# Reading an interface: a minibinder for phage repressor CI

A strand-borne phenylalanine, set among aliphatic side chains and bordered by charged loops, marks this site on phage repressor protein CI from Klebsiella. No experimental measurements were used: all structures and binding effects were computational predictions.

Target: MRADGDDDKKPSHINHDVFRVDILDLAVSAGPGIVNQEFVEILHSVEYAPAEARHMFDGRKAENIRIINVRGDSMSGTIEPGDLLFVDISVKSFDGDGIYAFLYDDTAHVKRLQKMKDKLLVISDNKSYAAWDPIEKDEMNRVFVFGKVIGSMPQTYRKHG

Starting minibinder: RLRAKKSSANEQLFADFLKRKFGDPEEVELTYDEFQTVLFEFIVAVLAANKDLSDVSFKDLVDILREMKENGIKTVTFDLN

This is the structural model for those sequences.
């Protein structure tokens, strides 16, 4: 049994190493519940060349990376307002000191988490922000990790017209 | 095995988000990990889009995630109608 006809000279399979990452820049018009505005879904992705992808994301799958934009300044000195953050969403719990996107109770945060014995320190790299009380071991059920920030990229645009 | 309510404004907005993300099926069933990721995407979208929503609370959605974790519930279904 042969596959497809008499001629097997088809280069149908090309190397597929396009690394495409979703940017979470979905613009949603949040009107009153009664007057639903059109959701303007602006889904963007970025393709990285294999060499860049290896450098930036080595060992991680593209489907596990999300790019988000940071608007707050609590991590200034490390992450500036307007920077793009690369978040590994396969990290669903604390797996070592680092910067995380997480829920605490019902609000979302991007902060440095650091283990201290039985406590989890929540650190704003901008020291004008008050330190959080450490999250105690019996309070860990209040924490849901969305992912670990593996990198960031400054984004500066100057409008001249 | 959990069926989510649509009783709050954020639950209704989340259903609209799911409708746009998944192409308007009658319902969407998400595993715990899928819901956690989609919730993250929703929260980012809401915070990016809204300067005027001073009372936006994610508590009702977060409570669903918490209930799934605490009770070992593997999936949640959202009715999009």
């Amino acid at each position: 049994m042969r596959a497809d006809g008499d001629d097997d000279k088809k280069p149908s399979h090309i190397n597929h190493d396009v690394f495409r990452v979703d940017i979470l820049d979905l613009a949603v018009s949040a009107g009153p519940g009664i007057v639903n505005q059109e959701f303007v879904e602006i889904l963007h992705s970025v393709e990285y060349a294999p060499a860049e992808a290896r450098h930036m994301f080595d060992g991680r799958k593209a489907e596990n990376i999300r790019i988000i934009n940071v608007r707050g300044d609590s991590m200034s000195g490390t992450i500036e307002p307007g920077d793009l953050l690369f978040v590994d969403i396969s990290v669903k719990s604390f797996d070592g000191d680092g910067i995380y996107a997480f829920l605490y109770d019902d609000t979302a945060h991007v902060k440095r988490l650091q283990k201290m014995k039985d406590k989890l320190l929540v650190i704003s790299d901008n020291k004008s922000y008050a330190a959080w009380d450490p999250i105690e071991k019996d309070e860990m059920n209040r924490v849901f990790v969305f992912g670990k920030v593996i990198g960031s990229m400054p984004q500066t645009y100057r409008k001249h017209g | 095995r959990l069926r989510a309510k649509k009783s709050s404004a954020n639950e209704q907005l989340f259903a609209d988000f799911l409708k746009r993300k998944f192409g308007d099926p009658e319902e969407v069933e998400l595993t715990y990990d899928e819901f956690q990721t989609v919730l993250f995407e929703f929260i980012v979208a809401v915070l990016a889009a809204n300067k005027d929503l001073s009372d936006v609370s994610f508590k009702d959605l977060v409570d669903i995630l918490r209930e799934m974790k605490e009770n070992g519930i593997k999936t949640v279904t959202f009715d999009l109608n």

That phenylalanine, target Phe146, faced the binder's second helix. The binder's first helix lay against target Phe39, and its third against target Phe144. Each mutant was made from, and compared with, the best design so far.

## 1. Asp33Tyr, Phe40Leu, Leu65Pro

Asp33Tyr, Phe40Leu and Leu65Pro were a probable large impairment, and the mutant could not be placed reliably on the target. Binder Phe40 had nestled among target Leu24, Ile68, Ile89, Ala101 and Phe146. Leucine may underfill that pocket, while proline could disrupt the third helix where Leu65 had met target Phe144.

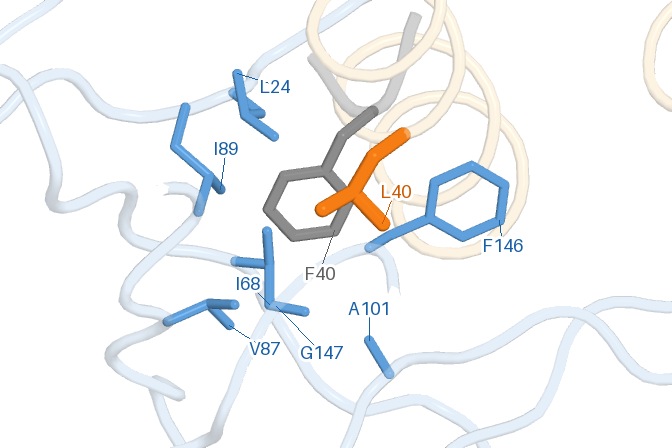
Phe40Leu near target Leu24, Ile68, Ile89 and Phe146, with the old side chain gray, the new one orange and target residues blue. The close-ups each come from a single predicted structure, whose polar contacts are dashed; the description keeps to bonds found in a majority of the models.

## 2. Asp16Asn, Phe40Val, Phe58Gly

For Asp16Asn, Phe40Val and Phe58Gly, the model gave impaired binding. In a shifted pose, binder Val40 reached target Ile89, Phe144 and Phe146 but lost Leu24, Ile68 and Ala101, suggesting it was too small for the pocket. Binder Asn16 only grazed target Phe39, and Gly58 had no lasting partner.

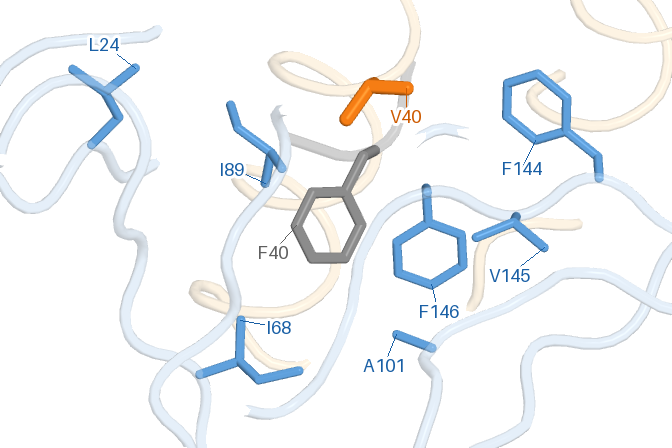
Phe40Val among target Leu24, Ile68, Ile89, Phe144 and Phe146.

## 3. Ala49Gly, Asn50Asp

Relative to the best design so far, Ala49Gly and Asn50Asp made an equivalent predicted binder and were not kept. Binder position 49 traded packing on target Val28 for a backbone hydrogen bond to Arg71, which the new aspartate merely brushed. The changes may have offset each other.

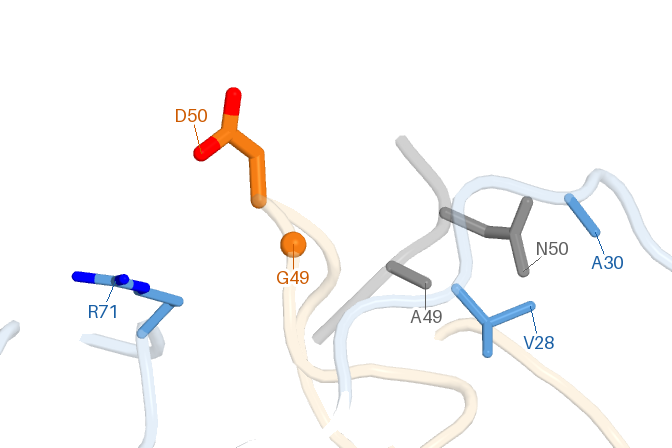
Ala49Gly and Asn50Asp near target Val28 and Arg71.

## 4. Phe40Tyr, Glu41Asn, Phe58Tyr, Lys59Glu

The mutant carrying Phe40Tyr, Glu41Asn, Phe58Tyr and Lys59Glu was predicted to be far worse, and no dependable pose emerged. Tyrosine would bring a hydroxyl into the nonpolar pocket, binder Asn41 could not keep the salt bridge to target Arg66, and binder Glu59 might repel target Asp106. Any of these could have contributed.

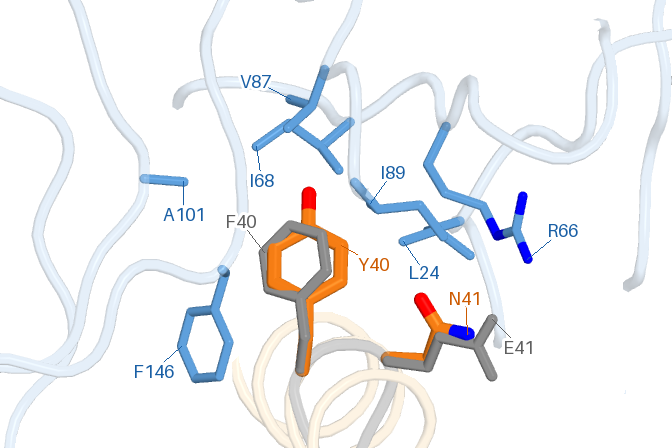
Phe40Tyr and Glu41Asn laid onto the earlier pose, near target Leu24, Arg66 and Phe146.

## 5. Arg20Lys, Val62Ala, Leu65Ala

Applied to this binder, Arg20Lys, Val62Ala and Leu65Ala yielded about the same predicted affinity and were set aside. Binder position 20 exchanged a hydrogen bond to the backbone of target Phe39 for a salt bridge with target Glu41. The alanines still touched target Leu103 and Phe144, respectively, so bulk seemed dispensable there.

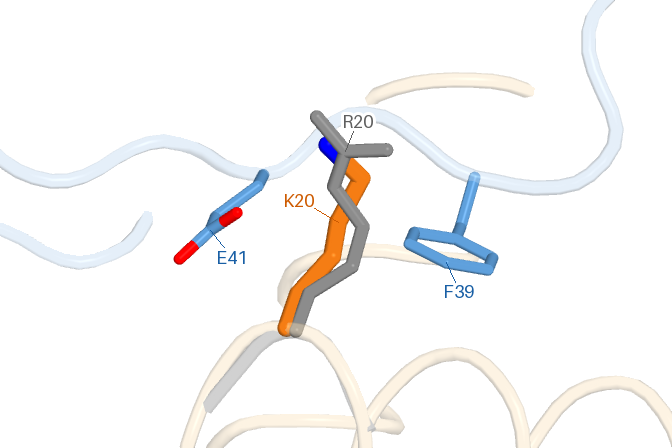
Arg20Lys near target Phe39 and Glu41, with the old binder laid onto the new pose.

## 6. Val56Ile, Lys69Arg

Val56Ile and Lys69Arg were a probable improvement, and both were carried forward. Binder Lys69 had simply rested on target Phe144. Arginine kept that contact and hydrogen-bonded to the backbones of target Asn141 and Val143, a job suited to its several hydrogen-bond donors. It was the likelier contributor, since binder position 56 made no sustained contact before or after.

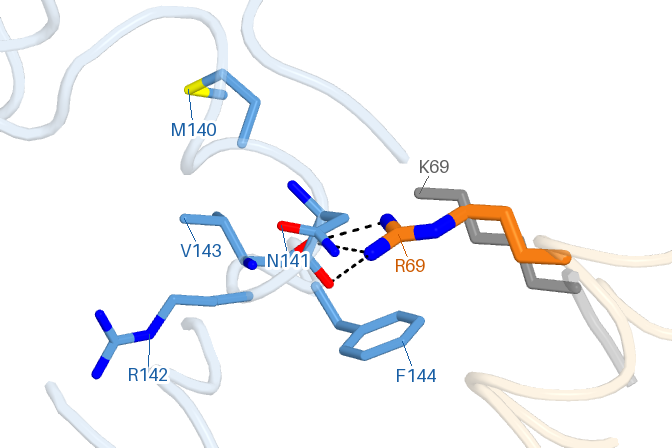
Lys69Arg beside target Asn141, Val143 and Phe144.

## 7. Phe17Met, Ala48Glu, Leu65Phe

The model returned greatly impaired binding for Phe17Met, Ala48Glu and Leu65Phe. Binder Ala48 had fitted against target Asp25 and Val40; glutamate put a negative charge near that aspartate, and the pose moved. Repulsion was a plausible cause, as binder Met17 and Phe65 kept their respective partners, target Phe39 and Phe144.

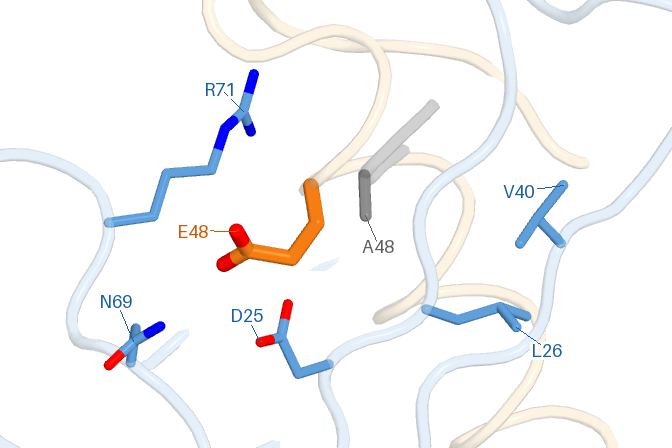
Ala48Glu near target Asp25 and Val40.

## 8. Gln36Leu, Ala49Ser, Val62Tyr

Against the best design so far, Gln36Leu, Ala49Ser and Val62Tyr left predicted binding about level and were not retained. Binder Tyr62 added a hydrogen bond to target Asp105, and Leu36 gained packing on target Lys92 but lost glutamine's bond to the Val145 backbone. Binder Ser49 left target Phe39. Gains and losses apparently balanced.

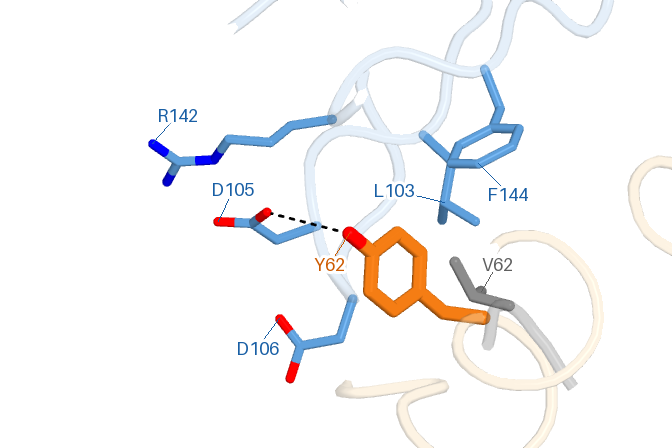
Val62Tyr near target Leu103, Asp105, Asp106 and Phe144.

## 9. Arg20Lys, Val44Thr, Ala48Phe, Arg66Ser

With Arg20Lys, Val44Thr, Ala48Phe and Arg66Ser, the prediction was worse. Binder Thr44 brought a hydroxyl to target Leu24 and Ile68 and lost Asp25, while Phe48 left target Asp25 and Val40, perhaps for lack of room. Binder Lys20 lacked the salt bridge to target Glu41 that arginine had formed in the best design so far. Binder Ser66 still touched target Phe144.

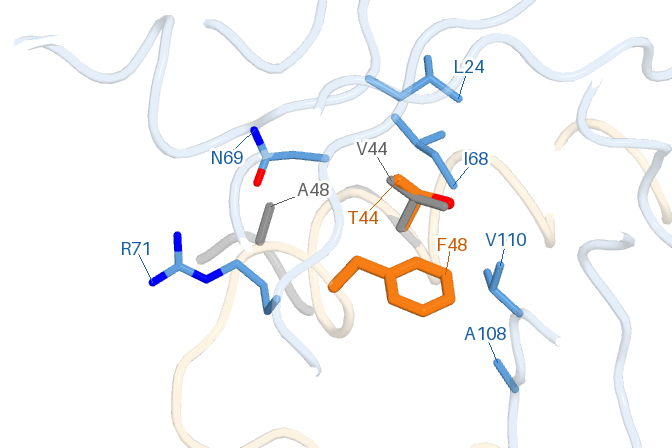
Ala48Phe and Val44Thr near target Leu24, Ile68, Asn69 and Arg71, with the old binder laid onto the new pose.

## 10. Leu13Met, Asp16Asn, Arg69Glu

Introducing Leu13Met, Asp16Asn and Arg69Glu yielded a much looser predicted binder. Glutamate cannot donate hydrogen bonds as arginine does, and binder position 69 lost its hold on the backbones of target Asn141 and Val143. Binder positions 13 and 16 both left target Phe39, so two separate patches probably suffered.

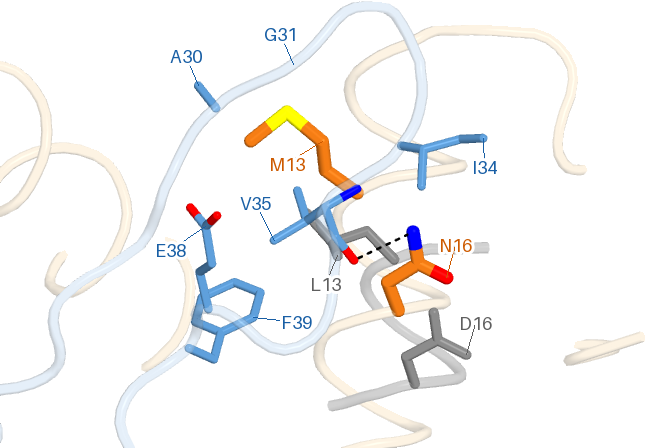
Leu13Met and Asp16Asn near target Val35, Glu38 and Phe39.

## 11. Thr37Ser, Phe58Tyr, Arg66Ile

Thr37Ser, Phe58Tyr and Arg66Ile amounted to a probable large impairment. Binder Ser37 kept the hydrogen bond to target Lys92 but, lacking threonine's methyl, lost Ile89. Binder Ile66 stayed on target Phe144, and Tyr58 gained a backbone bond to target Asp106. The pose shifted, but these contacts did not explain so large a drop.

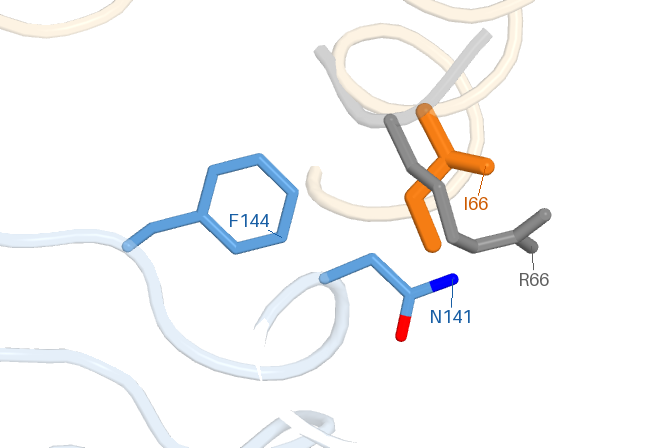
Arg66Ile beside target Asn141 and Phe144.

## 12. Asp33Tyr, Val44Ala, Arg69Lys

Modelling Asp33Tyr, Val44Ala and Arg69Lys gave weaker binding. Binder Lys69 retained target Phe144 but lost the backbone bonds to Asn141 and Val143, suggesting that positive charge alone was insufficient. Binder Ala44 no longer reached target Asp25, and Tyr33 replaced a backbone hydrogen bond to target Lys92 with packing.

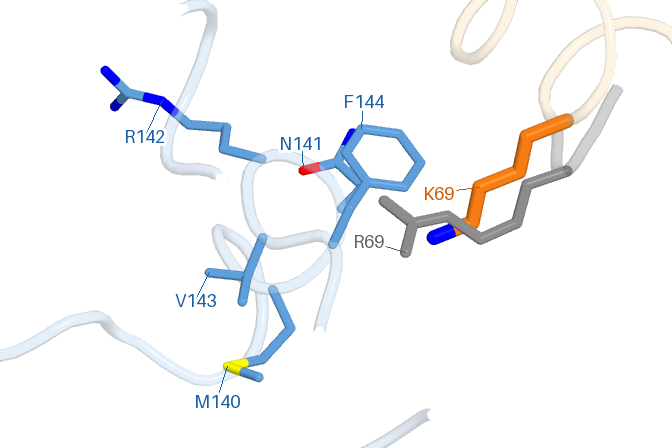
Arg69Lys beside target Asn141, Val143 and Phe144.

## 13. Gln36Leu, Ser54Asp, Val62Ala

Compared with the best design so far, Gln36Leu, Ser54Asp and Val62Ala made a better predicted binder, and all were adopted. Binder Leu36 lay against target Phe146 and Lys92, whose nonpolar stem suits leucine. Binder Ala62 withdrew from target Phe144, and Asp54 had no regular partner. Gln36Leu and Val62Ala had each appeared in a neutral mutant, so the gain may have depended on the combination.

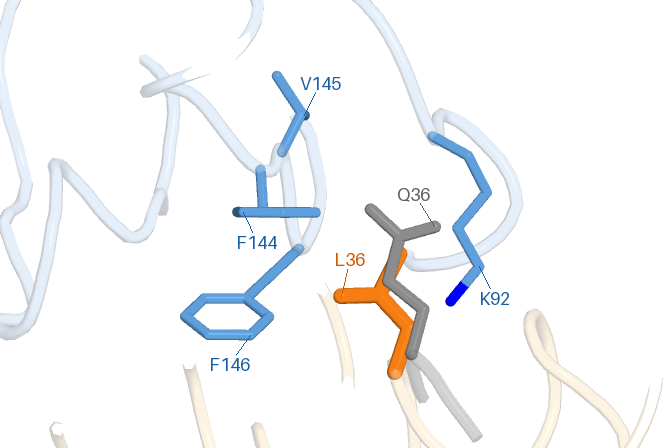
Gln36Leu near target Lys92, Val145 and Phe146.

## 14. Arg1Ser, Leu47Ser, Leu53Pro, Ser57Lys

The prediction for Arg1Ser, Leu47Ser, Leu53Pro and Ser57Lys was better, and the whole set was carried forward. Binder Lys57 settled against target Asp106, which serine had only skimmed, and opposite charges may have helped. Binder positions 47 and 53 released target Arg71, while position 1 stayed clear of the target. The pose also moved, so no single mutation could be credited.

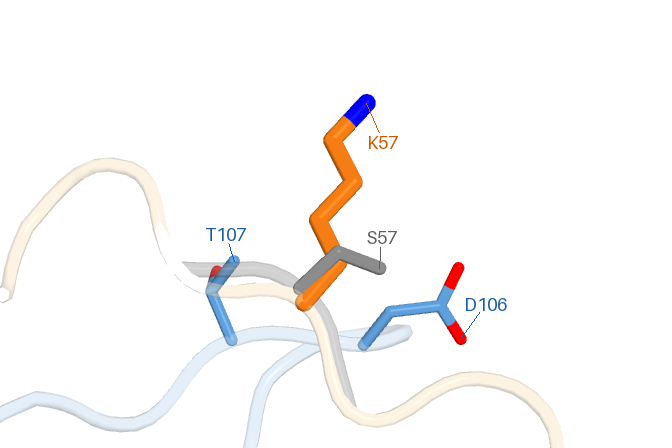
Ser57Lys beside target Asp106 and Thr107.

## 15. Val44Asn, Val46Lys, Ala48Leu, Asp54Leu

Together, Val44Asn, Val46Lys, Ala48Leu and Asp54Leu yielded a looser predicted binder. Binder Asn44 set a polar amide against target Leu24 and Ile68 and lost Asp25, while Leu48 lost target Val40. New packing by binder Lys46 on target Leu26 and Ala27, and by Leu54 on target Ala108 and His109, apparently did not compensate.

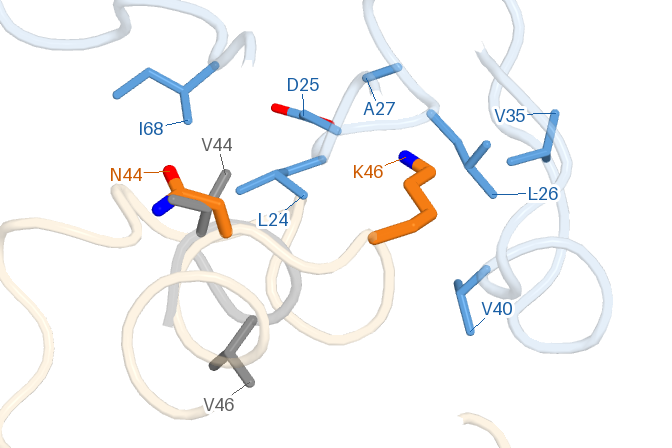
Val44Asn and Val46Lys near target Leu24, Asp25, Leu26, Ala27 and Ile68.

## What the target wants

The best design overall was mutant 14, which also inherited the mutations of mutants 6 and 13. It was predicted to bind far better than the start, with a confidently modelled interface.

Final minibinder: SLRAKKSSANEQLFADFLKRKFGDPEEVELTYDEFLTVLFEFIVAVSAANKDPDDIKFKDLADILREMRENGIKTVTFDLN

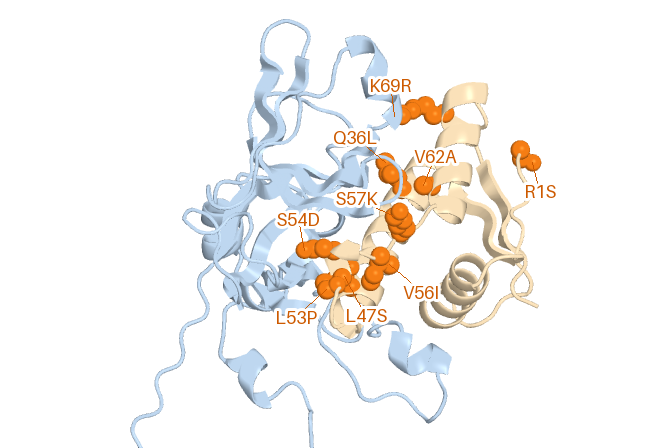
The final complex, with the target pale blue, the binder pale orange and side chains differing from the start as orange spheres.

Because mutations came in groups, these preferences are inferences. The predictions favored a nonpolar core on the binder's second helix: Phe40 in the pocket by target Phe146, Val44 against target Leu24 and Ile68, and a small Ala48 against target Val40. Alongside it, binder Leu36 and Thr37 met target Lys92, and binder Glu41 paired with target Arg66.

On one flank, they favored binder Leu13 and Asp16 against target Phe39. On the other, they favored binder Arg69 bonding to the backbones of target Asn141 and Val143, with binder Lys57, Lys59 and Arg66 near acidic target Asp106. Binder positions 49 and 62 appeared tolerant.

The predictions argued against smaller or more polar residues at binder positions 40 and 44, bulk or negative charge at 48, proline in the third helix, and lysine or glutamate in place of Arg69.